Mutating a minibinder against a Caenispirillum response regulator receiver protein

The target was a response regulator receiver protein from Caenispirillum.

Target sequence: MPSAAPSFPGLRVLLAEDNWSIALTMSTMLEDWGCTVVSVAADCASAEDLAATADADCAVLDIELLDGLCYSAAERAAARGMAVIFTSGYDTPPDLPPALRDTPWLVKPVAPAHLQRALQSLLETRNA

Starting minibinder: PLNLSGEERKILVETFPEDMKILKKYYFRMVGEEPDGEWTDEDEELYEKAEKRMKDAAEELKQ

This is the structural model for those sequences.
């Protein structure tokens, strides 16, 4: 049976990205793949609040936002059971907390195939 | 730079479908894939206008 189903049907995503044109484009790609982008945070404080409150299955978080490094948002998201993917302009995570050492890390600019592959890996790990 | 709810983002994307085309072309240029051809001087002007127009609209949604 050939599948026309989206790659990630109903996957709820919290996105943190301070370049809003990139955020809009990433959101539409995620939606084209079947995701629901529940919110877009543009700074660490907002990402932390949304990580604590949003109904999301995973979080795609830019490490470097306007007000600093967003490791706290990632820790909050993980504590609530969200799968976390980082995006960053650096290829080496600065001061990465030990609790986040296995978090997938995508170096910007993020090709759509790389994000899709990272999401697929997270789903396979959670379903295994 | 503004936080966007899912509803606010949907309004922006639906209000500015032509602007979204140039934003998407820019994104693919950044990643080096350029399926819609190379980036031109005209594309640069379209991108700058789209970015400003959509940012202004996003700020108005926040009131």
């Amino acid at each position: 049976m050939p599948s026309a189903a989206p790659s990630f049907p109903g996957l709820r995503v919290l996105l943190a990205e301070d370049n809003w044109s990139i955020a809009l484009t990433m959101s539409t790609m995620l939606e084209d793949w079947g995701c629901t982008v529940v919110s877009v945070a543009a700074d660490c404080a907002s990402a932390e609040d949304l990580a604590a409150t949003a109904d999301a299955d995973c979080a795609v978080l830019d490490i470097e936002l306007l007000d600093g490094l967003c490791y706290s948002a990632a820790e909050r998201a993980a504590a609530r059971g969200m799968a976390v993917i980082f995006t960053s302009g650096y290829d080496t995570p600065p001061d990465l907390p030990p609790a986040l050492r296995d978090t997938p890390w995508l170096v910007k600019p993020v090709a759509p195939a790389h994000l899709q592959r990272a999401l697929q890996s997270l789903l396979e790990t959670r379903n295994a | 730079p503004l936080n966007l709810s899912g509803e606010e983002r949907k309004i922006l994307v639906e209000t500015f479908p032509e602007d979204m085309k140039i934003l998407k072309k820019y994104y693919f240029r950044m990643v080096g894939e350029e399926p819609d051809g190379e980036w031109t001087d005209e594309d640069e002007e379209l991108y700058e206008k789209a970015e400003k127009r959509m940012k202004d609209a996003a700020e108005e949604l926040k009131q």

All structures and outcomes described here were computed, and none was measured in an experiment.

1. The first candidate carried Asn3Phe and Met30Leu. In the starting design, our initial reference, Asn3 hydrogen-bonded to the target's Ser46 and Ala42 backbone, while Met30 rested on target Ile22. The pair was predicted to be beneficial and became the reference. Leu30 kept the Ile22 contact, and Phe3 lay against target Trp20, Ala23, Leu24 and Val40. Covering this hydrophobic patch plausibly outweighed the lost hydrogen bonds, though neither mutation was tested alone.

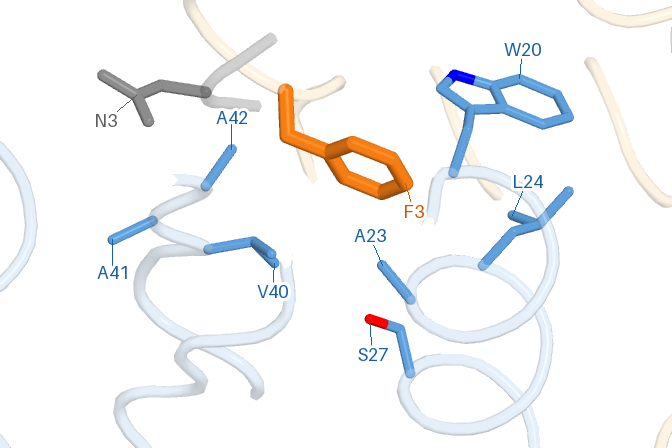
Asn3Phe near target Trp20, Ala23, Leu24 and Val40, with the old side chain gray, the new one orange and target residues blue. These views use one predicted model apiece and draw its polar contacts as dashes; the description keeps to bonds found in a majority of the models.

2. Next came Gly6Leu, Leu23Met, Tyr26Pro and Tyr27Phe. Gly6 grazed target Glu31, Leu23 touched target Ser21, and Tyr26 brushed Ser21 and Ile22. Tyr27, in the second helix, nestled among target Ile22, Thr25, Met26, Met29 and Pro112 and hydrogen-bonded to the Val110 backbone. The prediction was deleterious. Met23 gained contacts, and Phe27 kept the packing without the hydrogen bond. Pro26 lost touch with the target and may have distorted the helix, since proline lacks a backbone NH.

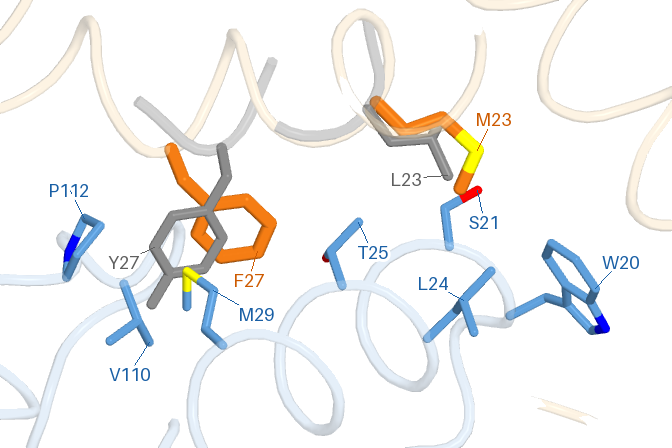
Tyr27Phe and Leu23Met near target Ser21, Thr25, Met29 and Val110, with the old binder laid onto the new pose.

3. Leu30Phe and Ala58Val enlarged a residue that lay on target Ile22 and another that skimmed target Trp20. Together they were predicted to be deleterious. Val58 gained nothing, Phe30 exchanged Ile22 for target Pro109, and the binder's Phe3 lost Trp20 and Leu24. The added bulk may have shifted the binder.

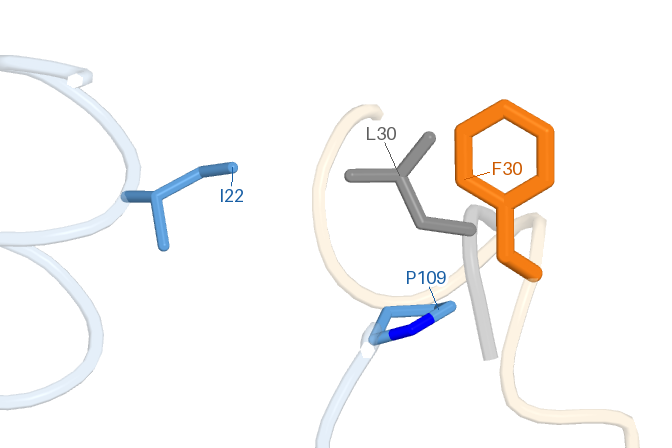
Leu30Phe with target Ile22 and Pro109.

4. This candidate combined Phe3Tyr, Leu23Pro, Glu33Asn and Lys55Ile. Phe3 covered the hydrophobic patch, Leu23 met target Ser21, Glu33 brushed target Ala111 and Pro112, and Lys55 leaned on target Trp20. The predicted effect was strongly deleterious. No reliable pose emerged, so there were no new contacts to read. A proline within the second helix was a reasonable suspect, but only one of four.

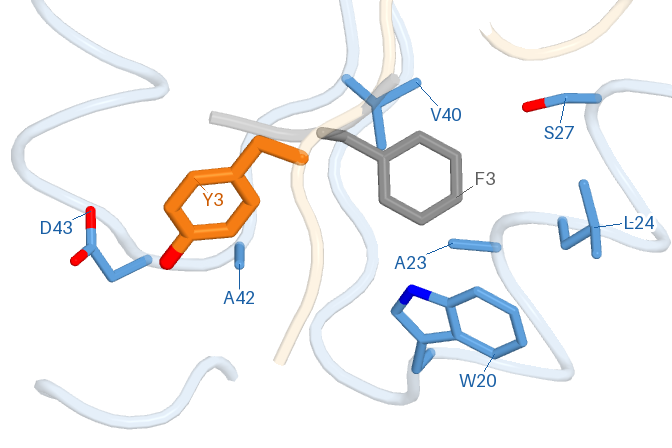
Phe3Tyr near target Trp20, Ala23, Leu24 and Val40, with the variant laid onto the earlier design's pose.

5. Phe3Met came with Leu12Phe, Tyr26Ser and Met54Phe. Phe3, Leu12 and Met54 all touched target Trp20, while Tyr26 lay at the interface's edge. The set was predicted to be deleterious. Met3 held only target Ala23 and Val40, Phe12 traded Trp20 for Leu24, Phe54 touched both, and Ser26 made no lasting contact. The new rings apparently did not compensate for thinner coverage at position 3.

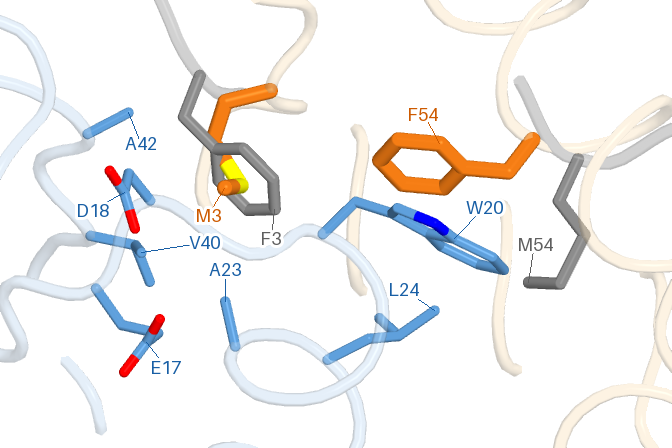
Phe3Met and Met54Phe near target Trp20, Ala23, Leu24 and Val40, with the old binder laid onto the new pose.

6. Phe3Ile replaced the same ring, and Met20Lys replaced a side chain lying across target Leu24 and Thr25. These, too, were predicted to be deleterious. Ile3 only grazed target Val40, and Lys20 moved to target Thr28. Both positions gave up nonpolar packing, a likely cause.

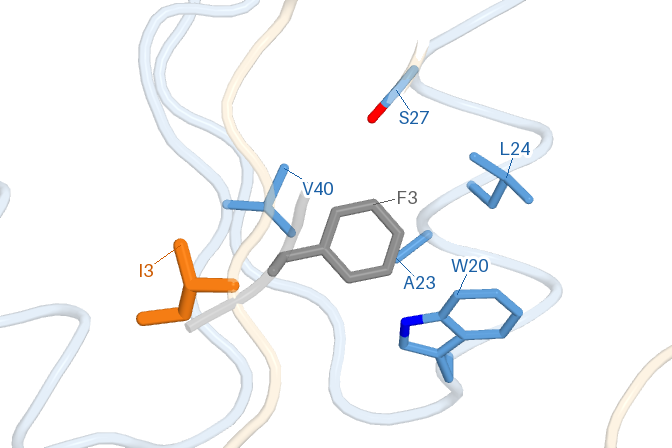
Phe3Ile with target Trp20, Ala23, Leu24 and Val40.

7. Leu30Phe returned alongside Val31Ile, Glu33Met and Lys55Trp. On the target, Leu30 touched Ile22, Val31 touched Pro109 and Ala111, Glu33 brushed Ala111 and Pro112, and Lys55 met Trp20. A deleterious effect was predicted. Ile31 and Trp55 merely kept the old partners, Met33 had none, and Phe30 left Ile22. As in candidate 3, the binder's Phe3 lost part of its patch, hinting that a ring at position 30 disturbed the fit.

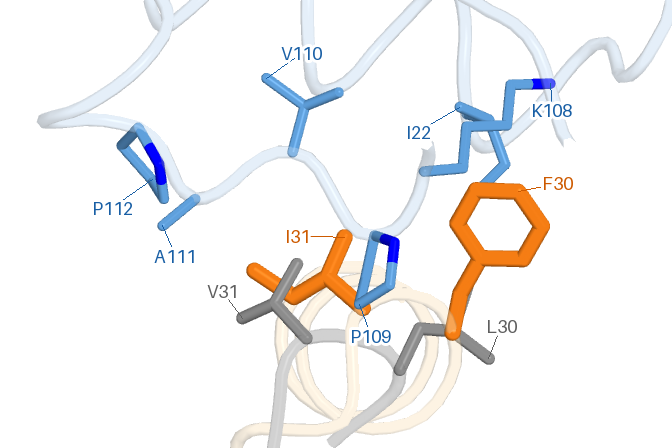
Val31Ile and Leu30Phe with target Ile22, Pro109 and Ala111.

8. Leu4Phe and Ser5Thr changed two N-terminal loop residues that had no stable contact with the target in the reference. They were predicted to be beneficial and were carried forward. Phe4 covered target Trp20, Ala23, Leu24 and Val40 and made a backbone hydrogen bond with Val40, while the binder's Pro1 made one with target Ala42. Thr5 only skimmed target Val38 and Ser39. Phe4 therefore seemed the likelier contributor, both filling the patch and pairing with the target's strand.

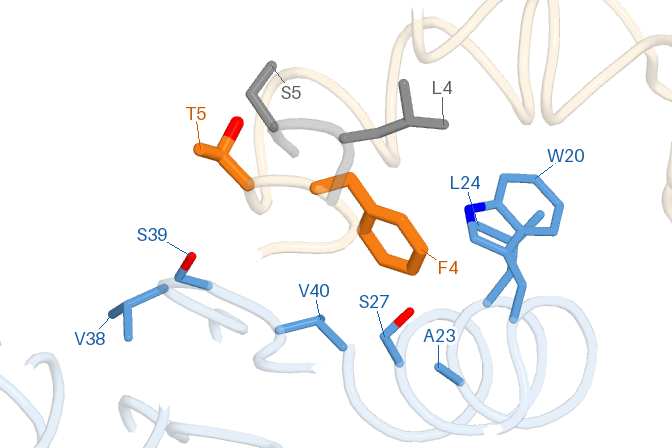
Leu4Phe and Ser5Thr with target Trp20, Ala23, Leu24 and Val38 to Val40.

9. Phe3Asn restored the original residue and was paired with Lys24Met. Phe3 now contacted target Asp18 to Trp20, Ala23, Val40 and Ala42, and Lys24 formed a salt bridge with target Asp32. The exchange was predicted to be neutral, and the reference stayed. Asn3 recovered its hydrogen bonds to target Ala42 and Ser46, while Met24 lay on target Thr25, Thr28 and Met29. With Phe4 present, a ring at position 3 was perhaps dispensable.

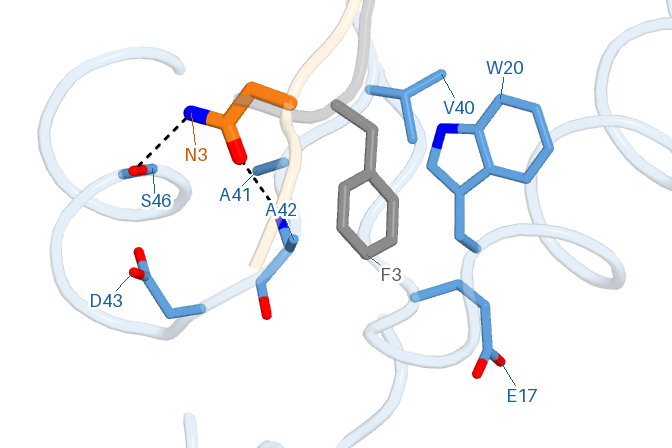
Phe3Asn with target Trp20, Ala41, Ala42 and Ser46.

10. Phe3Asn and Lys24Met were tried again, removing the same ring contacts and salt bridge, now with Glu38Pro and Glu48Leu. Neither glutamate had a persistent target contact. This combination was predicted to be beneficial, and all four mutations entered the reference. Asn3 and Met24 behaved as in candidate 9, which pointed to the added pair, yet Pro38 and Leu48 stayed clear of the target. The contacts did not explain the gain; a stiffer loop or steadier third helix was possible.

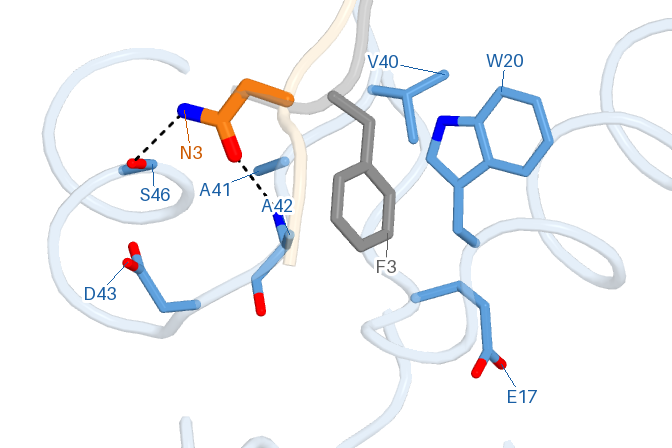
Phe3Asn near target Val40, Ala41, Ala42 and Ser46.

11. The next mutations were Leu2Glu, Tyr27Leu, Glu51Asp and Lys55Arg. Leu2 and Lys55 flanked target Trp20, Glu51 touched target Ser21, and Tyr27 filled its site between target Ile22 and Pro112. The outcome was predicted to be severely deleterious. Leu27 kept only target Thr25 and Met29, Glu2 and Asp51 made glancing contacts, and Arg55 stayed on Trp20. The binder's Asn3 also lost its bonds to target Ala42 and Ser46. An underfilled site at position 27 and a displaced N-terminal loop could both have contributed.

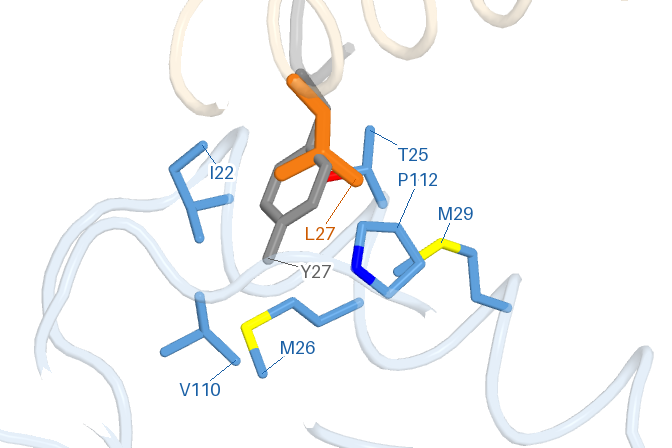
Tyr27Leu with target Ile22, Thr25, Met26, Met29 and Pro112.

12. Asn3Val and Tyr27His altered the residues that hydrogen-bonded to target Ala42 and Ser46 and to target Val110, respectively. The prediction for the pair was deleterious. Val3 swapped its bonds for packing and a backbone bond to target Val40. His27 kept the Val110 bond and added one to target Thr25, but lost Met26 and Pro112. Hydrogen bonding apparently could not replace the reach of a larger, less polar ring, although Val3 may have shared the cost.

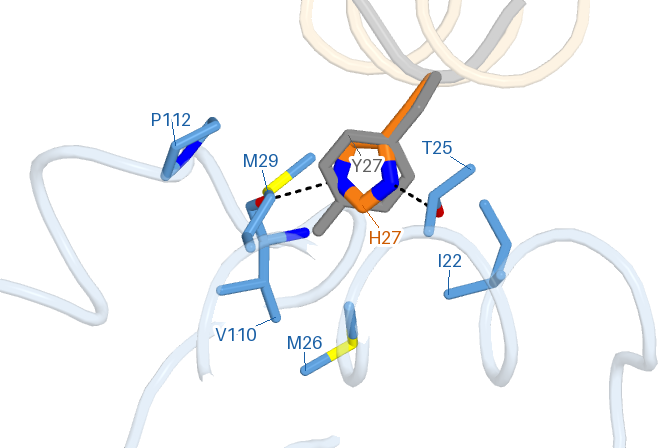
Tyr27His with target Thr25, Met26, Val110 and Pro112.

13. Leu2Phe and Leu12Ile changed two leucines that rested on target Trp20. Their combined effect was predicted to be neutral, and they were not kept. Phe2 stayed on Trp20, whereas Ile12 only brushed target Leu24. This rim seemed tolerant of different hydrophobic shapes.

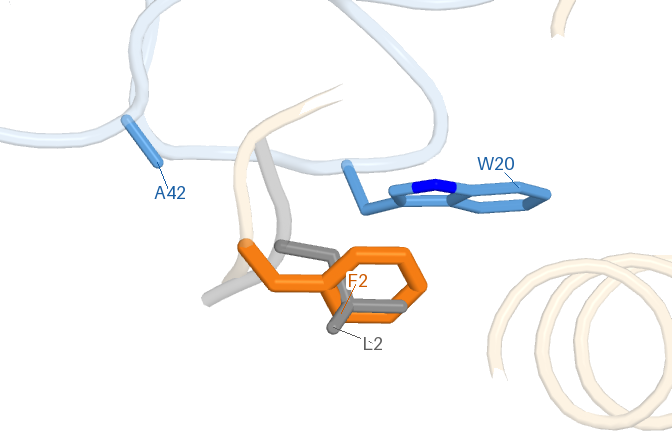
Leu2Phe with target Trp20 and Ala42.

14. Leu23Thr, Tyr47Phe, Glu51Ser and Ala58Phe came together. Leu23 and Glu51 pressed on target Ser21, Tyr47 hydrogen-bonded to it, and Ala58 touched target Trp20. They were predicted to be deleterious. Thr23 and Phe47 still touched Ser21, but the hydrogen bond was gone, Ser51 hardly reached, and Phe58 found no new partner. Weaker polar support around Ser21 was one plausible reason.

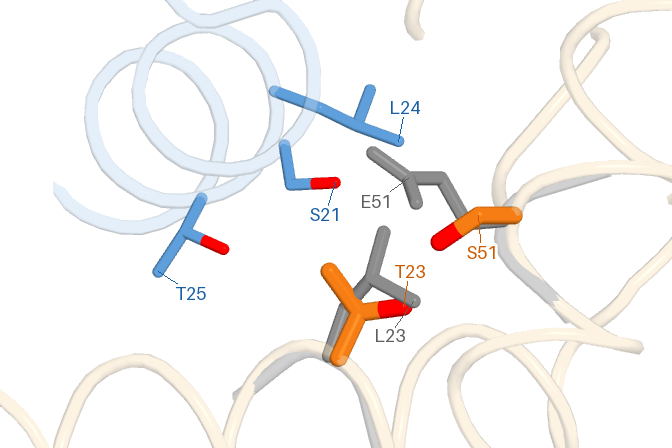
Leu23Thr and Glu51Ser with target Ser21, Leu24 and Thr25.

15. Leu23Asn and Tyr27Trp replaced the leucine on target Ser21 and the tyrosine spanning target Ile22 to Pro112. A strongly deleterious effect was predicted. Asn23 made only faint contacts, and Trp27 retained target Thr25, Met26 and Met29 but lost Ile22, Pro112 and the Val110 bond. The binder's Met20 and Met24 each lost a contact too, suggesting that the bulky indole, the polar asparagine or both had unseated the second helix.

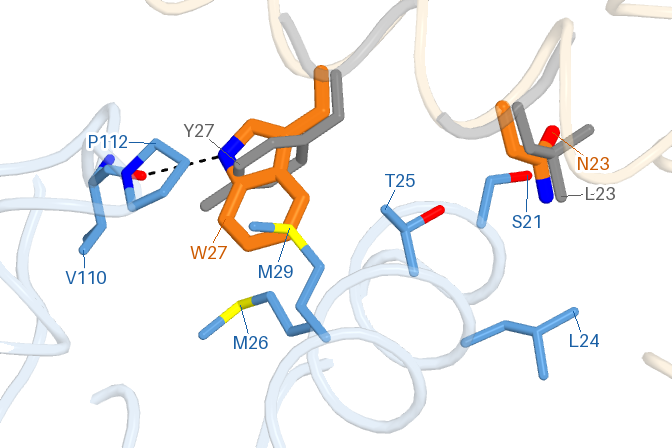
Tyr27Trp and Leu23Asn with target Ser21, Thr25, Met26, Met29 and Pro112.

16. Met24Lys and Tyr27Phe removed the methionine on target Thr25, Thr28 and Met29 and the hydroxyl bonded to target Val110. The pair was predicted to be neutral and left the reference unchanged. Lys24 regained its salt bridge with target Asp32, and Phe27 preserved all five of tyrosine's packing partners. The ring thus appeared more important than the hydroxyl, which suggested that candidate 2 had suffered mainly from its other mutations.

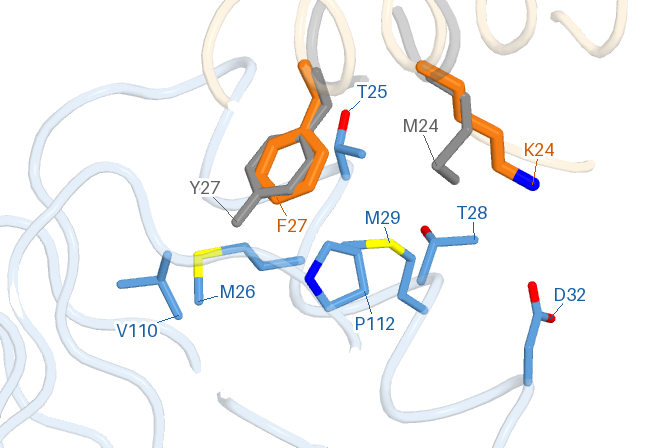
Tyr27Phe and Met24Lys with target Thr25, Met29, Asp32, Val110 and Pro112.

The best design overall was candidate 10. It differed from the start by Leu4Phe, Ser5Thr, Lys24Met, Met30Leu, Glu38Pro and Glu48Leu, which together were predicted to be strongly beneficial, and its interface was modelled with confidence.

Final sequence: PLNFTGEERKILVETFPEDMKILMKYYFRLVGEEPDGPWTDEDEELYLKAEKRMKDAAEELKQ

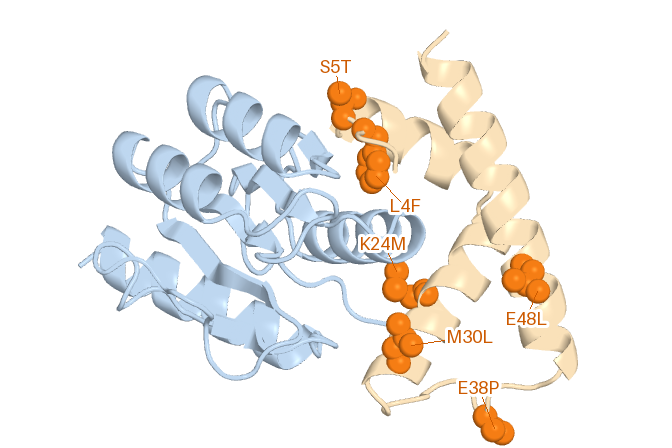
The final complex, with the target pale blue, the binder pale orange and side chains that differ from the start as orange spheres.

Although mutations always came in groups, the predictions favored two aromatic anchors on the binder. One was Phe4, covering target Trp20, Ala23, Leu24 and Val40 from a loop paired with the target's strand. The other was tyrosine or phenylalanine at position 27, among target Ile22, Thr25, Met26, Met29 and Pro112.

Around these, the favored binder had Asn3 bonding to target Ala42 and Ser46, nonpolar Met20 across target Leu24 and Thr25, Leu23, Tyr47 and Glu51 around target Ser21, and hydrophobic residues such as Leu2 and Met54 against target Trp20. Position 24 accepted methionine or lysine, and Pro38 with Leu48 seemed to help from outside the interface. The predictions disfavored candidates with proline in the second helix, leucine, histidine or tryptophan at position 27, phenylalanine at position 30, or a charge at position 2 or 20.